Biochemist: Which surface of the target does the binder cover? The target is a rubrerythrin diiron-binding domain-containing protein from Clostridia, and the binder is a 93-residue minibinder.

Target: MSELFSLEDIFNIMIELESMGNEHYSYMSDTTNNAKLKVLFKQLAEAELAHKELYEQFKTESISFSHEKVDKEYKAYIEVLLNQTVQFLNESRVISNFEKGFSISIQLEKDTILFLNEIRSIIEASYHEAIDKVITQEKGHLKALYEFKDKIK

Starting binder: QLFDFRDYSGLSAAEALERAIAAYESGDEEAFFEYFLAYLVKRGKDGDYSFVRRFRSNPSGASLDRRAQFRYFDYQDAQIEDLFDDDDDDFDQ

Structural biologist: It covers a helical face where hydrophobic side chains lie among charged and polar ones, mostly using its own fourth helix. Every structure and binding outcome here is computed rather than measured.

Biochemist: The first candidate gives the binder phenylalanine in place of Tyr72 and histidine in place of Phe73. What happens?

Structural biologist: Predicted affinity falls sharply. In the parent, the best design so far, Tyr72 rests on the target's Ala50, while Phe73 nestles among its Ala50, His51, Leu54, Lys133 and Val134. Polar histidine may suit that largely greasy pocket poorly, but the candidate has no reliable pose, and two mutations share the blame.

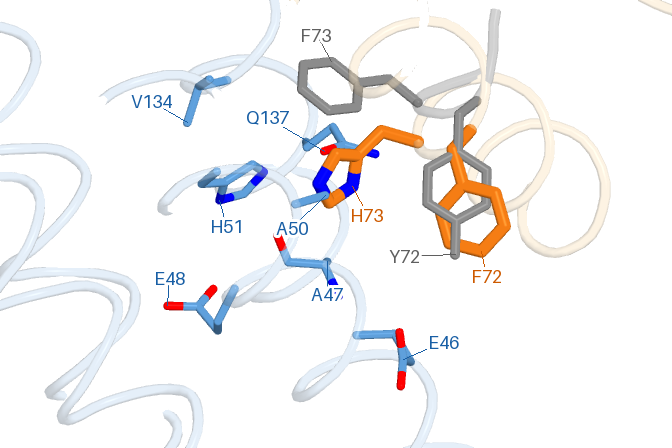
Phenylalanine in place of Tyr72 and histidine in place of Phe73, overlaid on the parent's pose near target Ala50, His51 and Val134, with old side chains gray, new ones orange and target residues blue. Only one of the repeated predictions is pictured each time, with dashes for its possible hydrogen bonds; the text goes by what most predictions agree on, which may be fewer bonds.

Biochemist: What about valine in place of Phe70 and arginine in place of Leu83?

Structural biologist: The predicted effect is negative. Phe70 lies against target Glu129, Ala130 and Lys133, and Leu83 against Val39 and Leu40. The new pose is uncertain, but valine offers less surface, and arginine would bring charge to a hydrophobic patch.

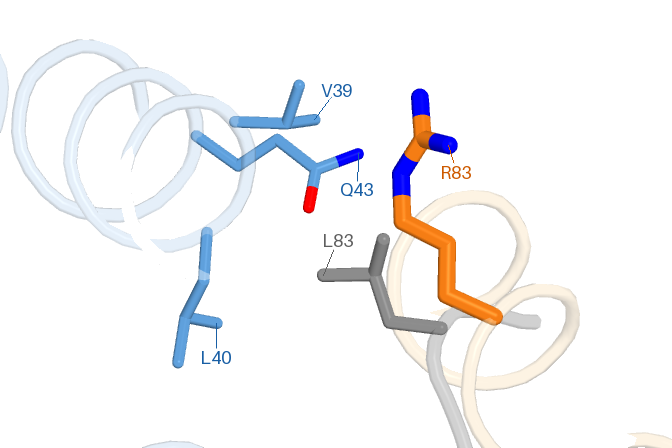
Arginine in place of Leu83, near target Val39, Leu40 and Gln43.

Biochemist: And phenylalanine in place of Tyr72, glutamine in place of Phe73 and glycine in place of Asp74?

Structural biologist: That is predicted to diminish binding greatly, leaving no trustworthy pose. It removes the pocket-filling ring at 73 and Asp74's salt bridge to target Lys133, and glycine tends to weaken helices. Any of these could contribute.

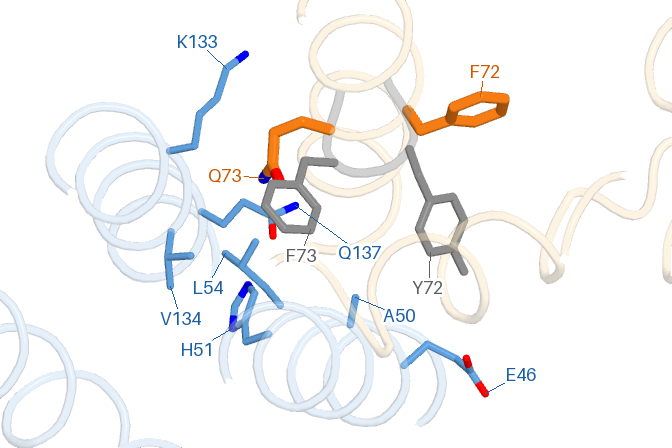
Phenylalanine in place of Tyr72 and glutamine in place of Phe73, overlaid on the parent's pose near target Ala50, His51 and Leu54.

Biochemist: How about tyrosine in place of Gln69 and alanine in place of Ile80?

Structural biologist: Predicted affinity falls. Gln69 only grazes the target, whereas Ile80 leans on its Leu40 and Gln43. Alanine probably leaves a gap there, though the candidate cannot be placed with confidence.

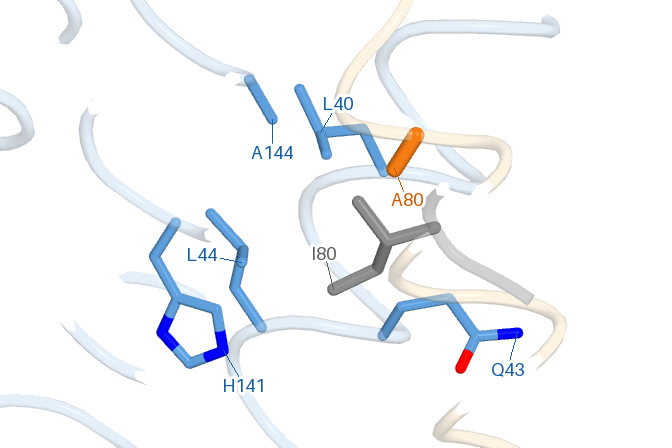
Alanine in place of Ile80, near target Leu40, Gln43 and Ala144.

Biochemist: Next comes tyrosine in place of Lys45 and arginine in place of Gln76.

Structural biologist: The pair is predicted to diminish binding. Lys45, in a loop, has no lasting contact, but Gln76 hydrogen-bonds to target Gln137 and the backbone of Glu46. Arginine may be too long to bridge them, though no dependable pose shows this.

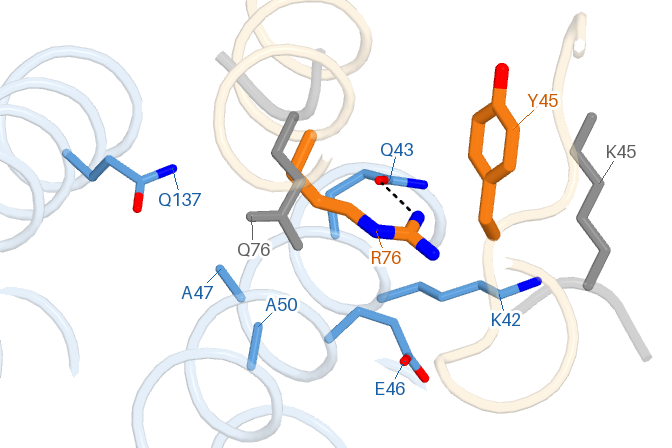
Tyrosine in place of Lys45 and arginine in place of Gln76, with target Glu46, Ala47 and Gln137.

Biochemist: What follows from arginine in place of Gln79 and leucine in place of Ile80?

Structural biologist: Predicted affinity rises sharply, and this becomes the parent. The binder shifts: Leu80 meets target His141 and Ala144, with a backbone hydrogen bond to Gln43, and binder Tyr39 gains a hydrogen bond to target Glu53. Arg79, like the glutamine, merely brushes Gln43. Leucine's different branching may seat the helix better, but neither mutation is tested alone.

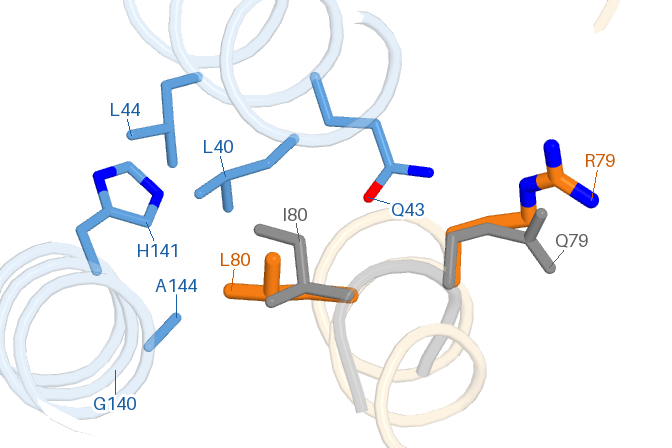
Arginine in place of Gln79 and leucine in place of Ile80, near target Gln43, His141 and Ala144.

Biochemist: On that parent, what about leucine in place of Arg67, arginine in place of Tyr72 and valine in place of Asp74?

Structural biologist: The predicted effect is strongly negative, and no convincing pose emerges. Arg67 has no regular partner, so likelier causes are losing Tyr72's ring over target Ala50 or Asp74's charge pairing with target Lys133.

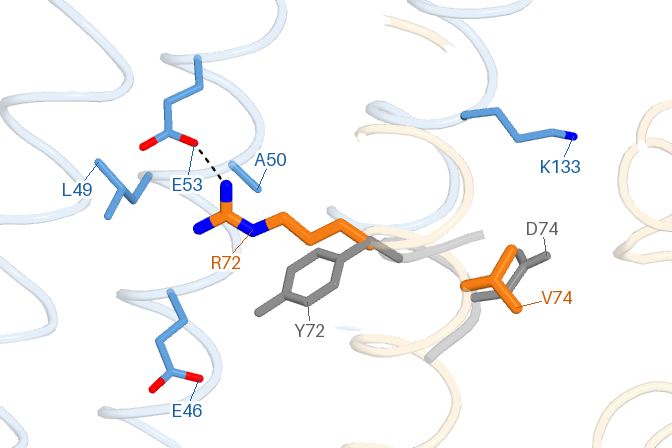
Arginine in place of Tyr72 and valine in place of Asp74, near target Ala50 and Lys133.

Biochemist: And tyrosine in place of Asp65, methionine in place of Gln69 and leucine in place of Phe84?

Structural biologist: Together they are predicted to boost binding, and all carry forward. Tyr65 reaches target Gln57, where aspartate had no stable contact. Met69 trades a hydrogen bond to Gln57 for contact with target Ala50. Leu84 keeps phenylalanine's partners, target Ala144, Glu147 and Phe148. The pose moves again, and binder Tyr39 lets go. Added nonpolar contact may explain the gain.

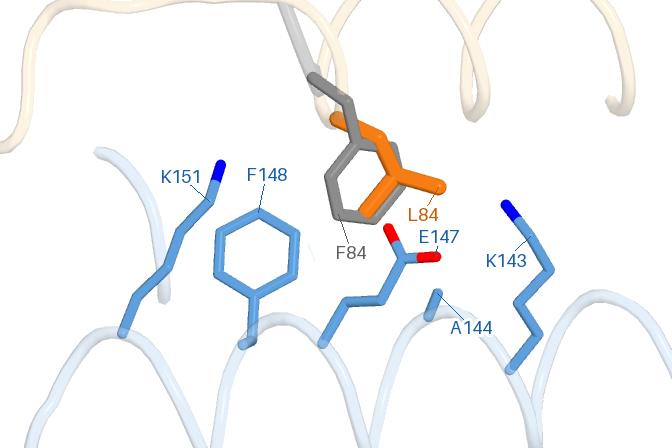
Leucine in place of Phe84, near target Ala144, Glu147 and Phe148.

Biochemist: What of threonine in place of Gln76 and tyrosine in place of Leu84?

Structural biologist: Predicted affinity falls. Threonine still hydrogen-bonds to target Gln137 but loses Ala47 and the Glu46 backbone. Tyr84 keeps leucine's contacts and adds a hydrogen bond to target Lys143, so I suspect the shorter reach at 76.

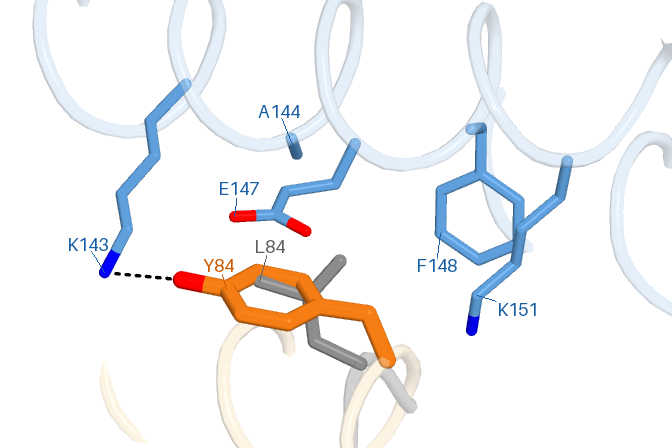
Tyrosine in place of Leu84, near target Lys143, Ala144 and Phe148.

Biochemist: Then glutamine in place of Phe51 and serine in place of Arg56?

Structural biologist: The predicted effect is positive, making this the parent. Arg56 rests against target Thr60, whereas Ser56 hydrogen-bonds to Gln57 through both side chain and backbone. Binder Tyr49 also gains a hydrogen bond to target Glu53. A small polar residue may let the third helix settle closer. Neither residue at 51 holds the target, though an indirect effect is possible.

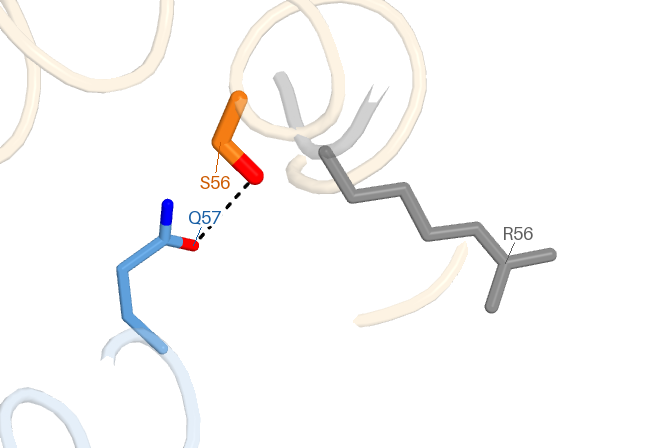
Serine in place of Arg56 beside target Gln57, with the old binder overlaid on the new pose.

Biochemist: How does it fare with leucine in place of Phe33, proline in place of Asp46 and glutamine in place of Ala62?

Structural biologist: Predicted affinity falls. Position 33 stays off the interface, Pro46 newly touches target Leu49 and Glu53, and Gln62 meets target Glu61 as alanine does. These contacts don't explain the drop.

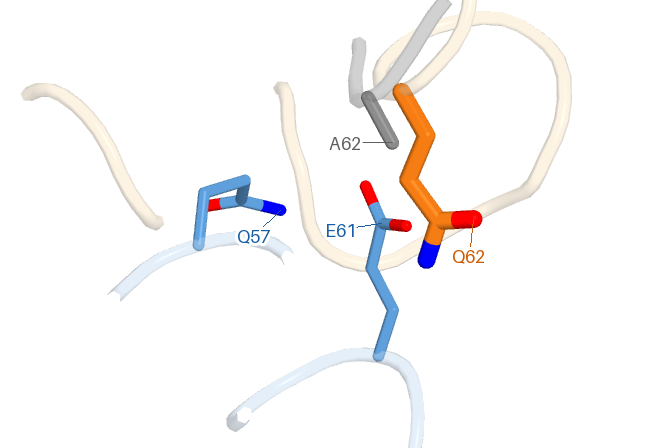
Glutamine in place of Ala62, near target Gln57 and Glu61.

Biochemist: What about glutamine in place of Ala62 with glutamate in place of Arg66?

Structural biologist: This is predicted to diminish binding severely. Arg66 forms a salt bridge with target Glu61 and a hydrogen bond to the Ser126 backbone. Glutamate keeps contact with target Phe58 but loses both bonds and puts negative charge beside Glu61. Repulsion probably outweighs Gln62's new hydrogen bond to that same residue.

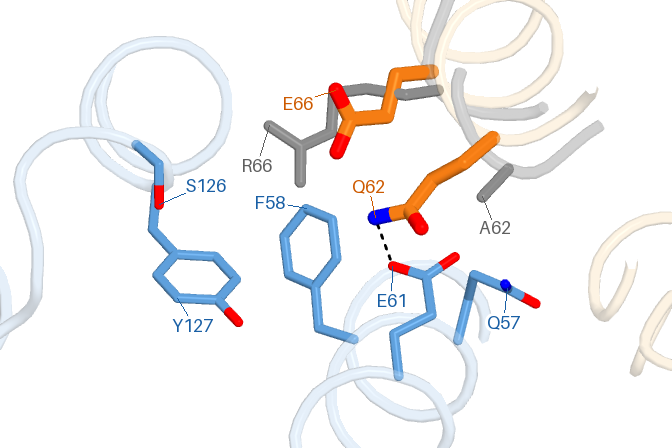
Glutamine in place of Ala62 and glutamate in place of Arg66, near target Phe58, Glu61 and Ser126.

Biochemist: And tryptophan in place of Phe73 with isoleucine in place of Leu84?

Structural biologist: The predicted effect is negative. Tryptophan retains most of the pocket but loses target Ala50, perhaps because the larger ring sits differently. Ile84 keeps target Ala144 and gains a backbone hydrogen bond to Lys151, yet leaves Glu147 and Phe148. Either could be responsible.

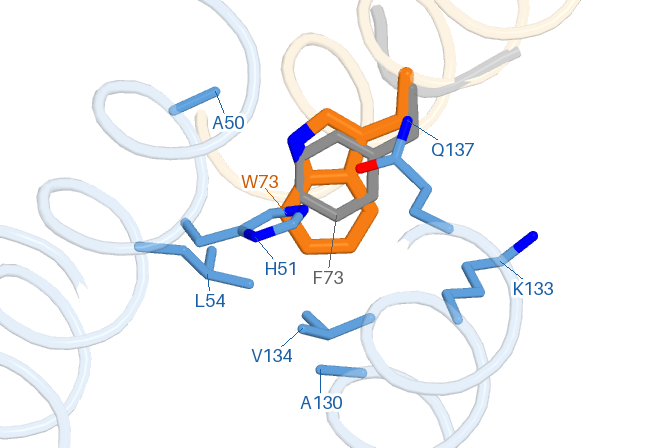
Tryptophan in place of Phe73, among target Ala50, His51, Leu54 and Val134.

Biochemist: What comes of lysine in place of Arg79 and phenylalanine in place of Leu84?

Structural biologist: Predicted affinity is essentially unchanged, so the parent stays. In it, Arg79 now lies along target Gln43 and forms a salt bridge with Glu46; lysine keeps only the Gln43 contact. Phe84 covers the same patch as leucine, suggesting that leucine there did not drive the earlier gain.

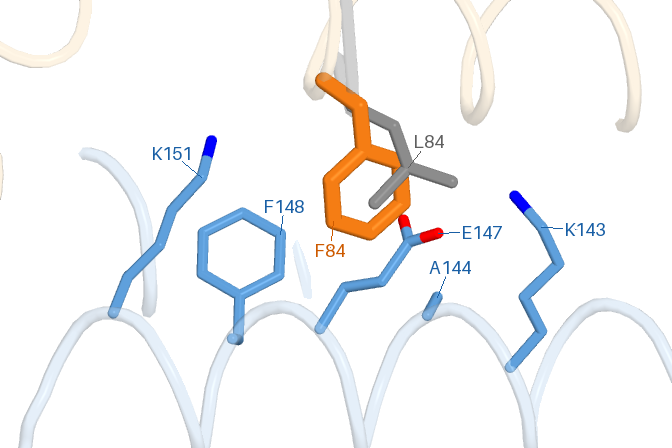
Phenylalanine in place of Leu84, near target Ala144, Glu147 and Phe148.

Biochemist: How about lysine in place of Tyr49, tyrosine in place of Phe70 and isoleucine in place of Tyr72?

Structural biologist: Predicted affinity falls steeply. Lys49 gives up target Glu53 for a salt bridge with Glu56, close to the like-charged Lys52. Tyr70 keeps its neighbours and adds a hydrogen bond to the target's Ala130 backbone. Ile72 loses target Ala50 and finds nothing else, a plausible but unisolated cause.

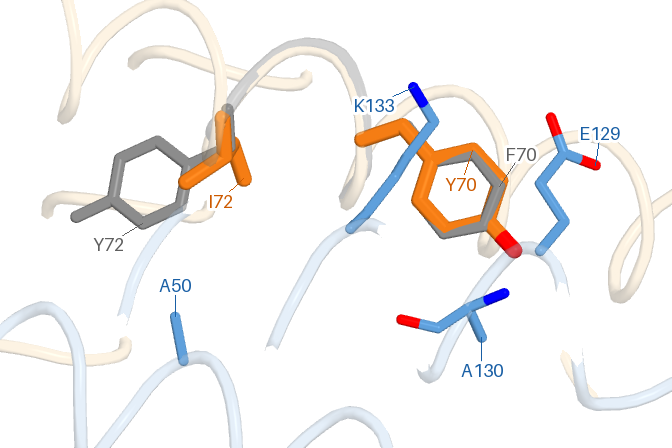
Tyrosine in place of Phe70 and isoleucine in place of Tyr72, near target Ala50, Ala130 and Lys133.

Biochemist: And valine in place of Met69 with asparagine in place of Arg79?

Structural biologist: The predicted effect is neutral. Methionine spans target Ala50 and Leu54, while valine reaches only Leu54. Asn79 loses the Glu46 salt bridge and scarcely meets target Gln43. Both positions seem tolerant, and the parent remains.

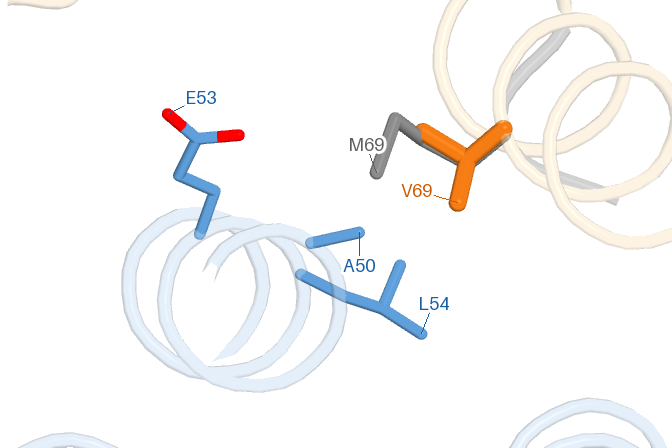
Valine in place of Met69, near target Ala50, Glu53 and Leu54.

Biochemist: What about lysine in place of Tyr49, tyrosine in place of Arg79 and tryptophan in place of Leu83?

Structural biologist: Predicted binding holds about level. Lys49 again swaps target Glu53 for Glu56, and Tyr79 keeps Gln43 without the salt bridge. Trp83 covers target Val39, Leu40 and Phe148 like leucine, adding Lys36. Since lysine at 49 is tolerated here, the earlier steep fall more likely involves position 70 or 72.

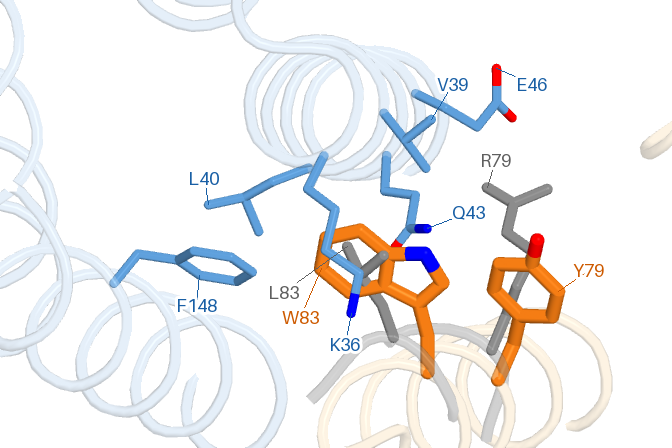
Tyrosine in place of Arg79 and tryptophan in place of Leu83, near target Val39, Leu40, Gln43 and Phe148.

Biochemist: Which design comes out best overall?

Structural biologist: The one carrying Gln51, Ser56, Tyr65, Met69, Arg79, Leu80 and Leu84. Its predicted affinity is far above the starting binder's, and its interface is modelled with confidence.

Final binder: QLFDFRDYSGLSAAEALERAIAAYESGDEEAFFEYFLAYLVKRGKDGDYSQVRRFSSNPSGASLYRRAMFRYFDYQDARLEDLLDDDDDDFDQ

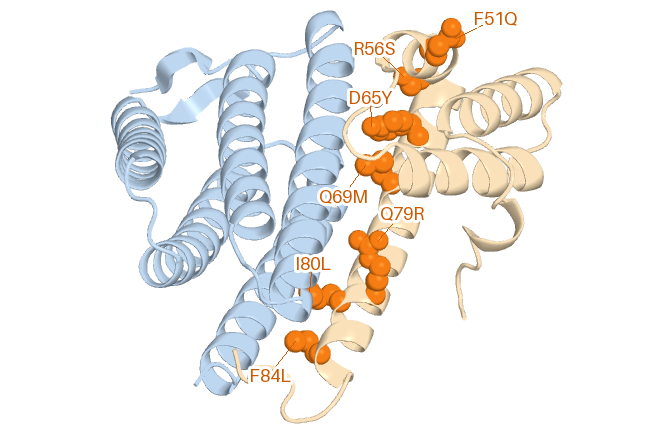
The final complex, with the target pale blue, the binder pale orange and side chains that differ from the start as orange spheres.

Biochemist: So what does this target want from a binder?

Structural biologist: The predictions favor a helix with a hydrophobic face: phenylalanine at 73 in the pocket by target Leu54 and Val134, aromatic rings at 70 and 72, leucine at 80 against target Ala144, leucine or tryptophan at 83, and leucine or phenylalanine at 84. Tyr65 and a nonpolar residue at 69 extend that face.

They also favor well-placed polar groups: Gln76 bridging target Glu46 and Gln137, Arg66 paired with target Glu61, and Ser56 bonded to target Gln57. Position 79 accepts varied side chains.

These lessons come from combined mutations, but the predictions argue against negative charge at 66, polar residues or tryptophan at 73, arginine at 83, shrinking 70 or 80, removing the ring at 72, and replacing Asp74 or Gln76.